# Fitting a helical minibinder to a winged helix protein

The surface this binder covers is a mostly helical face of a winged helix DNA-binding protein from Bacilli. Aromatic and aliphatic side chains lie among polar ones here, with a short stretch of strand alongside. Every structure and every conclusion about binding below comes from computational prediction, not measurement.

Target: MGVEDCITRWINLTQQISNTEDLLEKRLEEEKLTLKEFYVLYFLDKSENKRMRLQNLEQLVGLSQSAMSRMIVRMEQSSCCEYIKRTRCKKDGRGVCITLTEKGSVKLQQVLPKVYDLLQNTLY

Starting binder, 68 residues: SRREVAQLIVRSLVRQLRRARRRGSDEVVAVLKHLGRDALREHREVAREEPGTFDGAAVEELRRLIRQ

This is the structural model for those sequences.
Amino acid sequence: MGVEDCITRWINLTQQISNTEDLLEKRLEEEKLTLKEFYVLYFLDKSENKRMRLQNLEQLVGLSQSAMSRMIVRMEQSSCCEYIKRTRCKKDGRGVCITLTEKGSVKLQQVLPKVYDLLQNTLY
Amino acid sequence: SRREVAQLIVRSLVRQLRRARRRGSDEVVAVLKHLGRDALREHREVAREEPGTFDGAAVEELRRLIRQ
Repeated sequence: MGVEDCITRWINLTQQISNTEDLLEKRLEEEKLTLKEFYVLYFLDKSENKRMRLQNLEQLVGLSQSAMSRMIVRMEQSSCCEYIKRTRCKKDGRGVCITLTEKGSVKLQQVLPKVYDLLQNTLY
Repeated sequence: SRREVAQLIVRSLVRQLRRARRRGSDEVVAVLKHLGRDALREHREVAREEPGTFDGAAVEELRRLIRQ
């Protein structure tokens, strides 16, 4: 196989992804969200009861435990936002669970069409 | 191309679902199933609109993993 076929495709794909990510970050900034914060809202919305154990959410988002913890605190305590809250997981009470609030759900629904449109115009 | 992106997404989700199942992360599996169904829907639309060869094995494996 030609080297151009696979290396060139890789370079073009990574550039396309990087450009789209930059545009998405700018659009989310207008909504006062980072890309990772958007992912948190999105994954919680897909979760049963809009709730997930913090360690599982960390796995999906792809941040270190410390970076994730700091982001969660900010998202919970921001006076403008309060899109998530920390709750106790199930009856055993030892785990930290993150729950999408009604404000978070409303915010996500407002932002989703803008994200879909952007992705359709750049990646798709 | 949309085709390459759609195929990449399907292959990535197969790997992610397998890993999440091996780890016993039921909540992660549930979310990945939602993403998988969305990815399969998008893949069908792309395949209909753009002629070309797709990785049919990856698509079938993703369907299988979602049904579990």

The binder's second helix makes most of the initial contact, running from target M52, R53, N56, Q59 and L60 to Y42, F43 and K46. Its first helix reaches target R9, L123 and Y124. Mutations always refer to the binder, and each mutant is built on and compared with the incumbent, the best design so far.

## 1. V28A

Applied to the starting design, V28A is predicted to disfavor binding. The valine, early in the second helix, rests against target N56, Q59 and L60, whereas alanine reaches only L60. Binder S25 gains a hydrogen bond to target N56, apparently too little to make up for the lost packing. Valine stays.

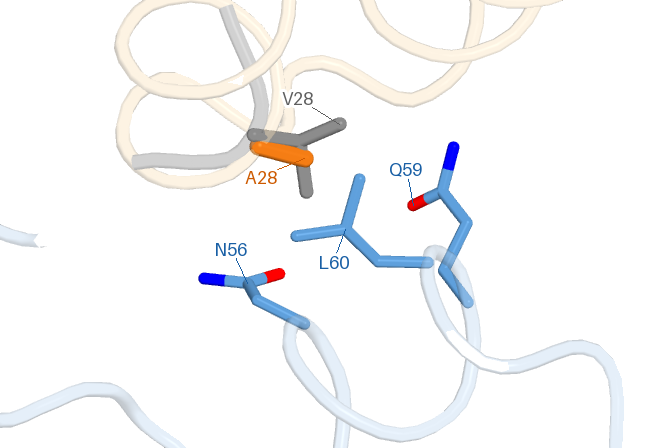
V28A beside target N56, Q59 and L60, with the old side chain in gray, the new one in orange and target residues in blue. Dashes in these pictures mark polar contacts in a single prediction; the discussion ignores those that don't recur across predictions.

## 2. P51R

The computed effect of P51R on binding is neutral. Neither proline nor arginine makes lasting contact with the target from this loop, so the added charge has no evident partner. The incumbent stands.

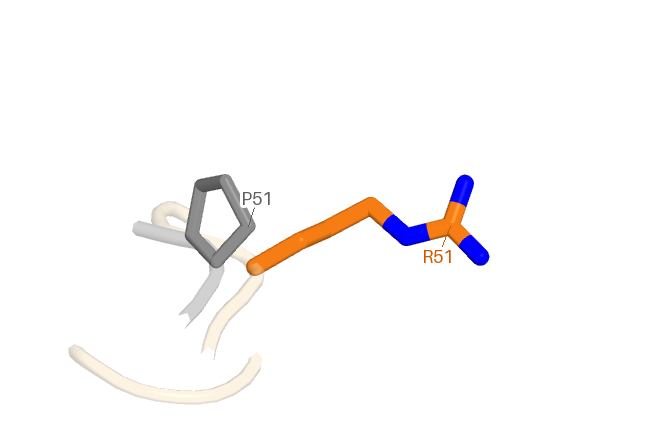
P51R, with no target residue near enough to draw.

## 3. E27D

For E27D, the prediction is much worse. The glutamate, in the second helix, lies against target M52, R53 and N56, hydrogen bonding to N56 and to the R53 backbone. Aspartate keeps the backbone bond but gives up the N56 bond and the packing on R53. Farther off, binder V5 leaves target L123 and binder D38 loses its salt bridge to target K46.

The charge is unchanged, so reach is the likely problem: a side chain one methylene shorter may be unable to satisfy its partners without shifting the binder. Glutamate stays.

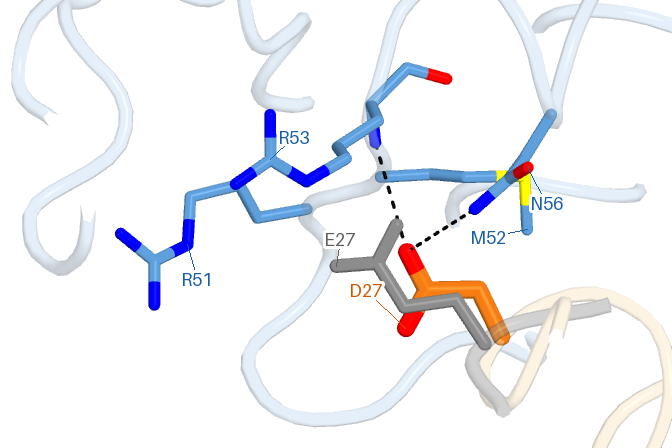
E27D among target R51, M52, R53 and N56.

## 4. L35I

If L35I is engineered into this binder, the target is expected to find it a tighter partner. Leucine, midway along the second helix, contacts target Y42, and isoleucine adds F43. Branching nearer the backbone seems to suit this aromatic pair, even though binder E42 loses touch with target Y124. This mutant becomes the incumbent.

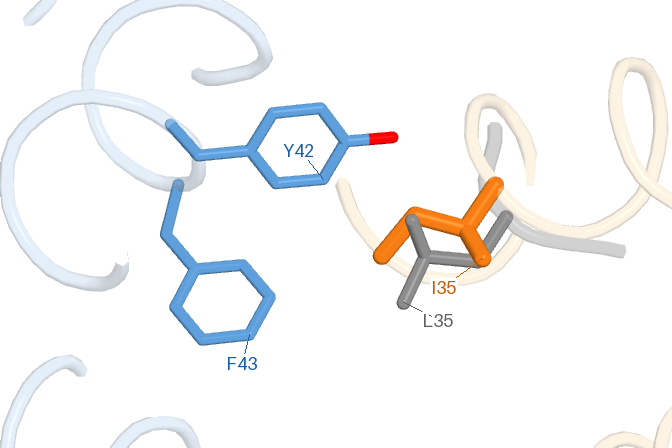
L35I against target Y42 and F43.

## 5. R23E+E27Q+V28Y

Applied to the incumbent, R23E+E27Q+V28Y strongly disfavors predicted binding. The mutant cannot be placed reliably on the target, so there are no new contacts to read. Binder R23 only grazes target Q59 in the incumbent, but the other mutations take the charge off the hydrogen-bonding E27 and put a large ring where V28 fits against target N56, Q59 and L60. The blame cannot be divided, and all are dropped.

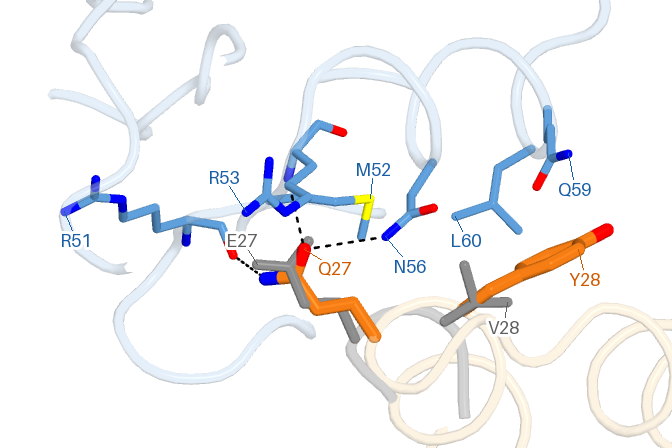
E27Q and V28Y with target R51, M52, R53, N56, Q59 and L60.

## 6. I9V+E27L+D38G

The modelled effect of I9V+E27L+D38G is highly unfavorable, again with no trustworthy placement. Binder I9 only skims target Y124 in the incumbent. Leucine at 27 cannot make glutamate's side-chain hydrogen bonds, while glycine at 38 removes the salt bridge to target K46 and may loosen the helix. Any of these could contribute, and none is kept.

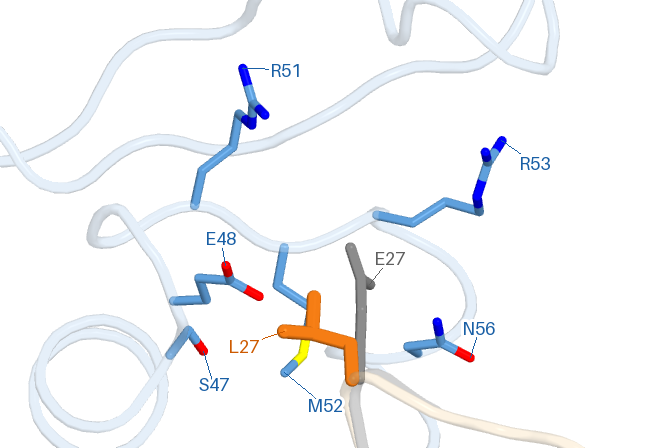
E27L laid onto the incumbent's pose, with target S47, E48, R51, M52, R53 and N56.

## 7. S25L

S25L is predicted to make no real difference. From the loop between the first two helices, serine and leucine alike only brush target N56 and Q59. Binder R23 picks up a hydrogen bond to Q59 without evident benefit, and serine stays.

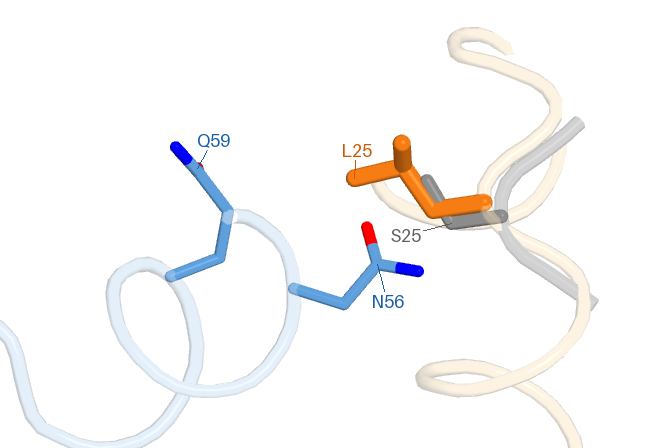
S25L near target N56 and Q59.

## 8. V28A

With V28A introduced again, now alongside I35, the target should find the binder a looser partner, according to the model. As before, alanine keeps target L60 but lets go of N56 and Q59, and binder S25 bonds to N56. The repeat suggests that valine's bulk matters in these surroundings, and the incumbent stands.

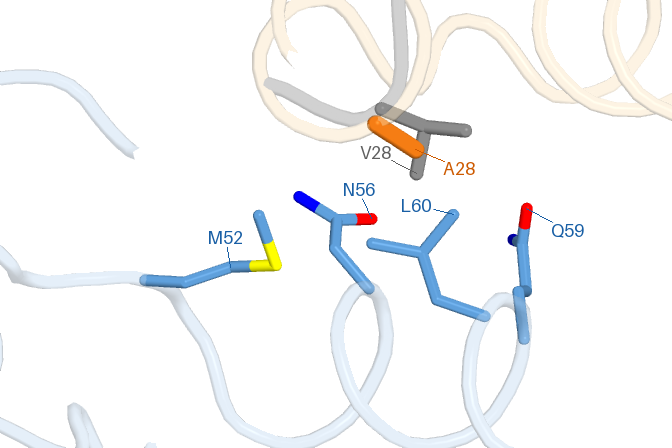
V28A with target M52, N56, Q59 and L60.

## 9. H34I

Applied to the incumbent, H34I is predicted to favor binding. The histidine, in the second helix, makes only glancing contact with target K46 at this stage, while isoleucine settles against it. Lysine has a long hydrocarbon stem beneath its charge, which plausibly suits an aliphatic neighbor. I34 is carried forward with I35.

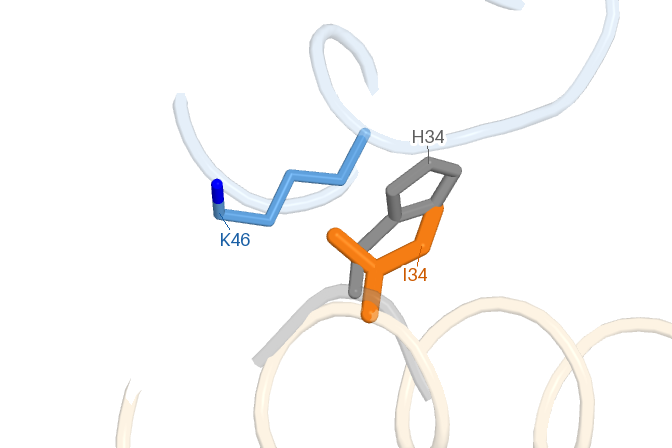
H34I next to target K46.

## 10. V28I

The computed effect of V28I is neutral. Isoleucine covers the same target residues as valine: N56, Q59 and L60. However, binder V31 and L32 lose contact with L60, and S25 loses a hydrogen bond it now makes to Q59. The extra carbon may simply displace its neighbors, and valine stays.

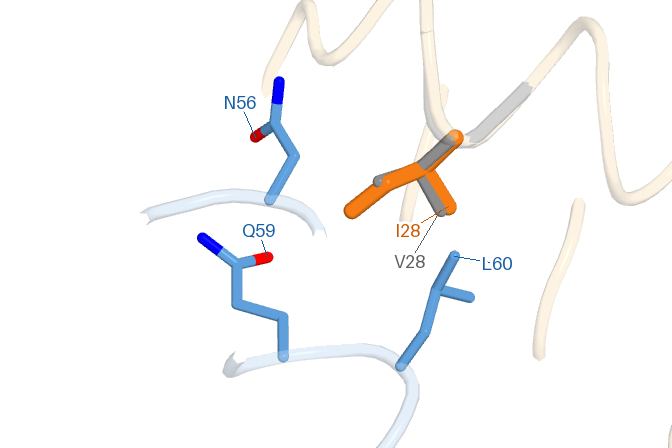
V28I against target N56, Q59 and L60.

## 11. R44E

For R44E, the predicted call is no difference. Neither side chain engages the target steadily from this late position in the second helix, which probably explains why reversing the charge matters so little. Binder I9 slips off target Y124 at no apparent cost. The incumbent stands.

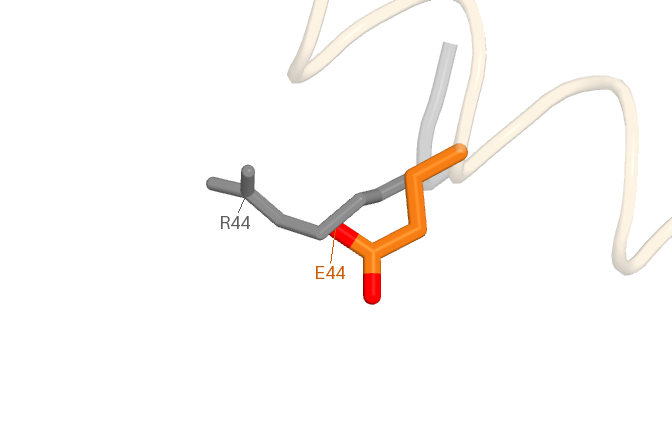
R44E, with no target residue close enough to show.

## 12. L8I

If L8I is built in, the target is expected to find an essentially unchanged partner. Both isomers sit in the first helix just within reach of target L13, offering much the same nonpolar surface. Leucine stays.

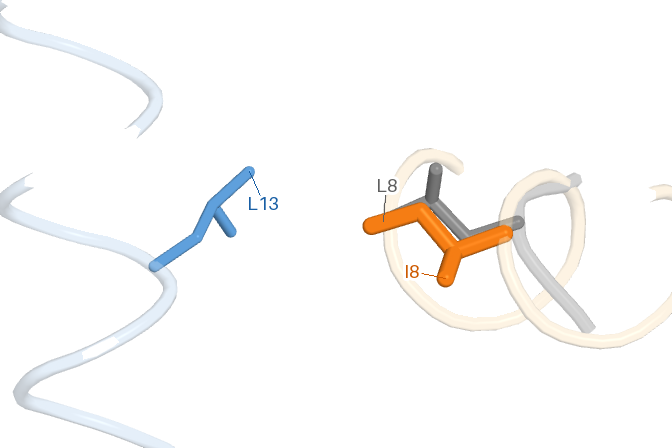
L8I near target L13.

## 13. R2N

Applied to the incumbent, R2N disfavors binding in the prediction. Both residues lie against target Y124 from the start of the first helix. Elsewhere, binder R23 gains packing on target Q59 and E27 loses it on R53. Arginine's long, cationic side chain may suit the tyrosine ring better, but the contacts give no clear explanation. R2 stays.

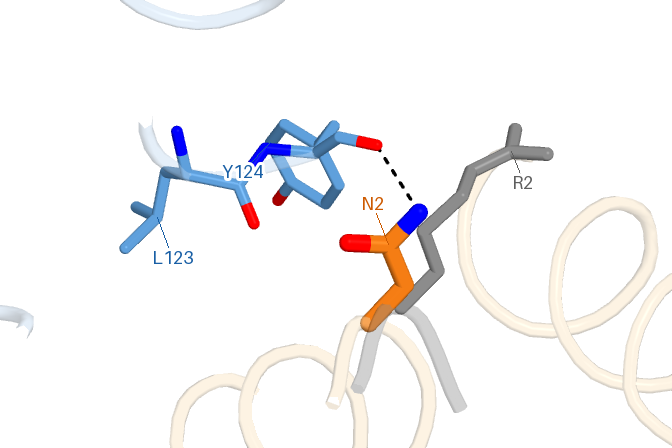
R2N beside target L123 and Y124.

## 14. S25R

The modelled effect of S25R is neutral. Arginine preserves serine's hydrogen bond to target Q59 and adds one to the backbone of Q55, while binder V5 loses target L123. Exposed hydrogen bonds compete with water and may be worth little here. The mutation is not kept.

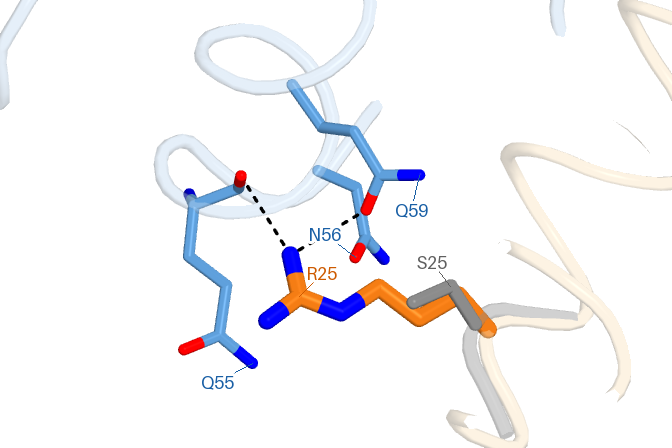
S25R with target Q55, N56 and Q59.

## 15. V5I+S25L+V28A

For V5I+S25L+V28A, the predicted call is better. In the first helix, I5 keeps valine's contacts with target L123 and Y124. L25 trades serine's hydrogen bond for packing on target Q55, N56 and Q59. A28 gives up Q59, but retains N56 and L60 and bonds to N56 through its backbone.

Binder E27 also gains a backbone bond to N56, R19 packs against Q59, and R23 hydrogen bonds to Q59. In exchange, binder I34 and D38 lose their contacts with target K46.

On earlier incumbents, V28A alone was unfavorable and S25L alone neutral. Perhaps alanine lets the backbone approach while leucine covers the surface that valine vacates. But V5I is never tested alone, so no single mutation can take the credit. The whole set enters the incumbent.

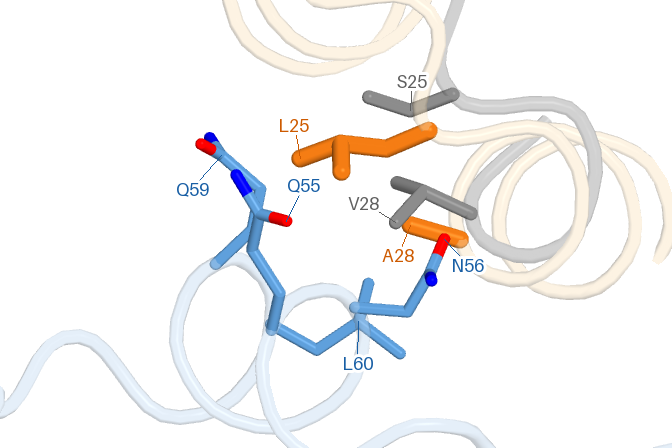
V28A and S25L against target Q55, N56, Q59 and L60.

## 16. L8D

If L8D is engineered in, the target is predicted to find the binder a looser partner. Aspartate loses leucine's light touch on target L13. That contact seems too small to explain the result. Since isoleucine was tolerated, the cost may come from putting a charged, poor helix former at a nonpolar position. Leucine stays.

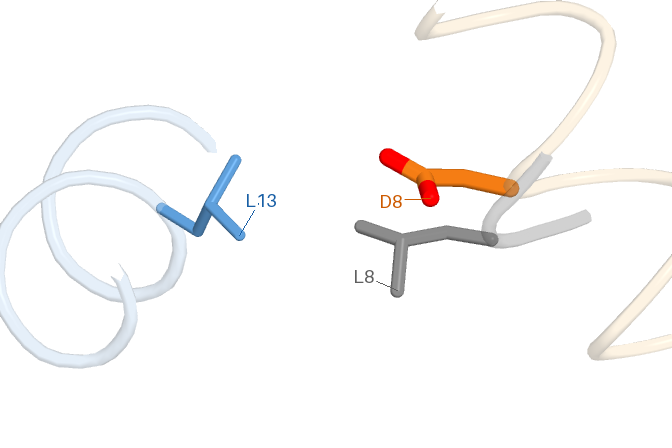
L8D near target L13.

## 17. R19I

Applied to the incumbent, R19I is computed to be binding-neutral. Arginine reaches from the first helix to lie against target Q59, which the shorter isoleucine only grazes. This contact appears dispensable, but nothing is gained and R19 stays.

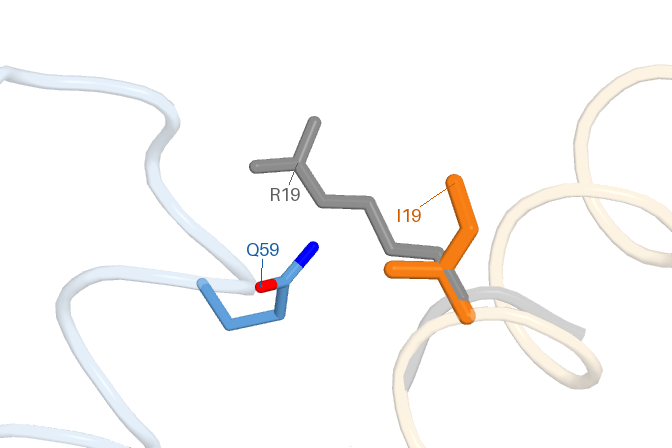
R19I near target Q59.

## 18. V31A

The predicted effect of V31A is unfavorable. Valine projects from the second helix among target K46, S47, M52 and L60. Alanine loses S47 and hardly reaches the rest, probably leaving this largely nonpolar site underfilled. Binder I34 and D38 regain target K46, and I35 regains Y42, but these do not compensate. Valine stays.

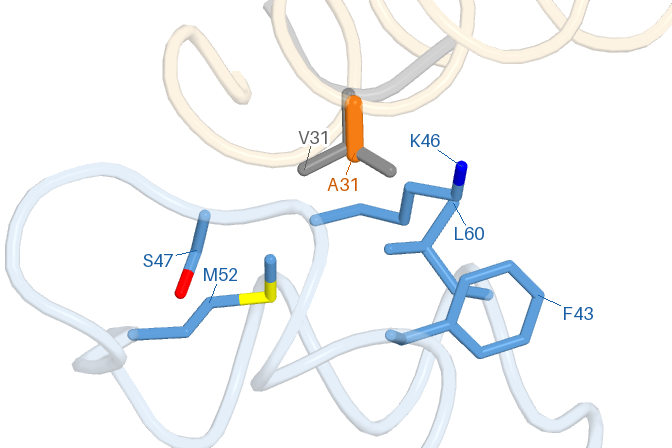
V31A among target F43, K46, S47, M52 and L60.

## What this target wants

The best design is mutant 15, carrying V5I+S25L+V28A+H34I+L35I. It is predicted to bind far better than the starting design, with a confidently modelled interface.

Final binder: SRREIAQLIVRSLVRQLRRARRRGLDEAVAVLKIIGRDALREHREVAREEPGTFDGAAVEELRRLIRQ

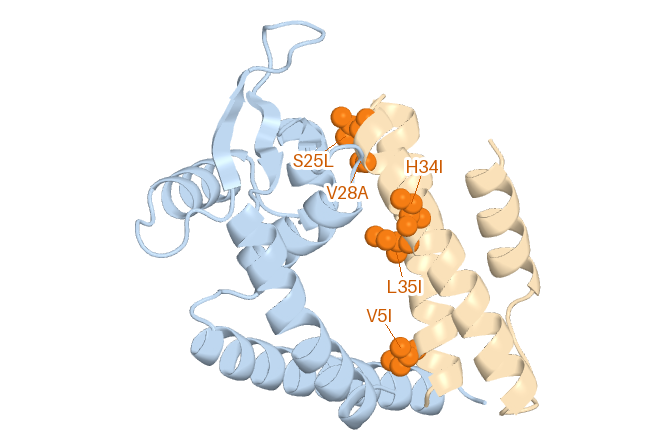
The final complex, with the target in pale blue, the binder in pale orange and side chains that differ from the start as orange spheres.

The predictions favor a second helix that pairs a polar anchor with snug aliphatic packing. Binder position 27 wants glutamate, long enough to bond to both target N56 and the R53 backbone. Position 31 wants valine's bulk between target K46, M52 and L60, with binder L32 also covering L60. Isoleucine is favored at 35, against target F43 and K46, and at 34, although its contact with K46 does not persist in the final model.

Binder positions 25 and 28, facing target N56 and Q59, are best considered together. With serine at 25, the models prefer valine to alanine at 28 and tolerate isoleucine. Alanine is favored only in the company of L25 and I5. On the first helix, they favor arginine at 2 by target Y124 and a nonpolar residue at 8, while I5 covers target L123 and Y124 and E4 pairs with target R9.

The predictions argue against shortening E27, trimming V31, or placing aspartate at 8 or asparagine at 2. Replacing E27 with an uncharged residue is also suspect, though seen only in combinations. The swaps tried at binder positions 19, 44 and 51 leave predicted binding about where it was.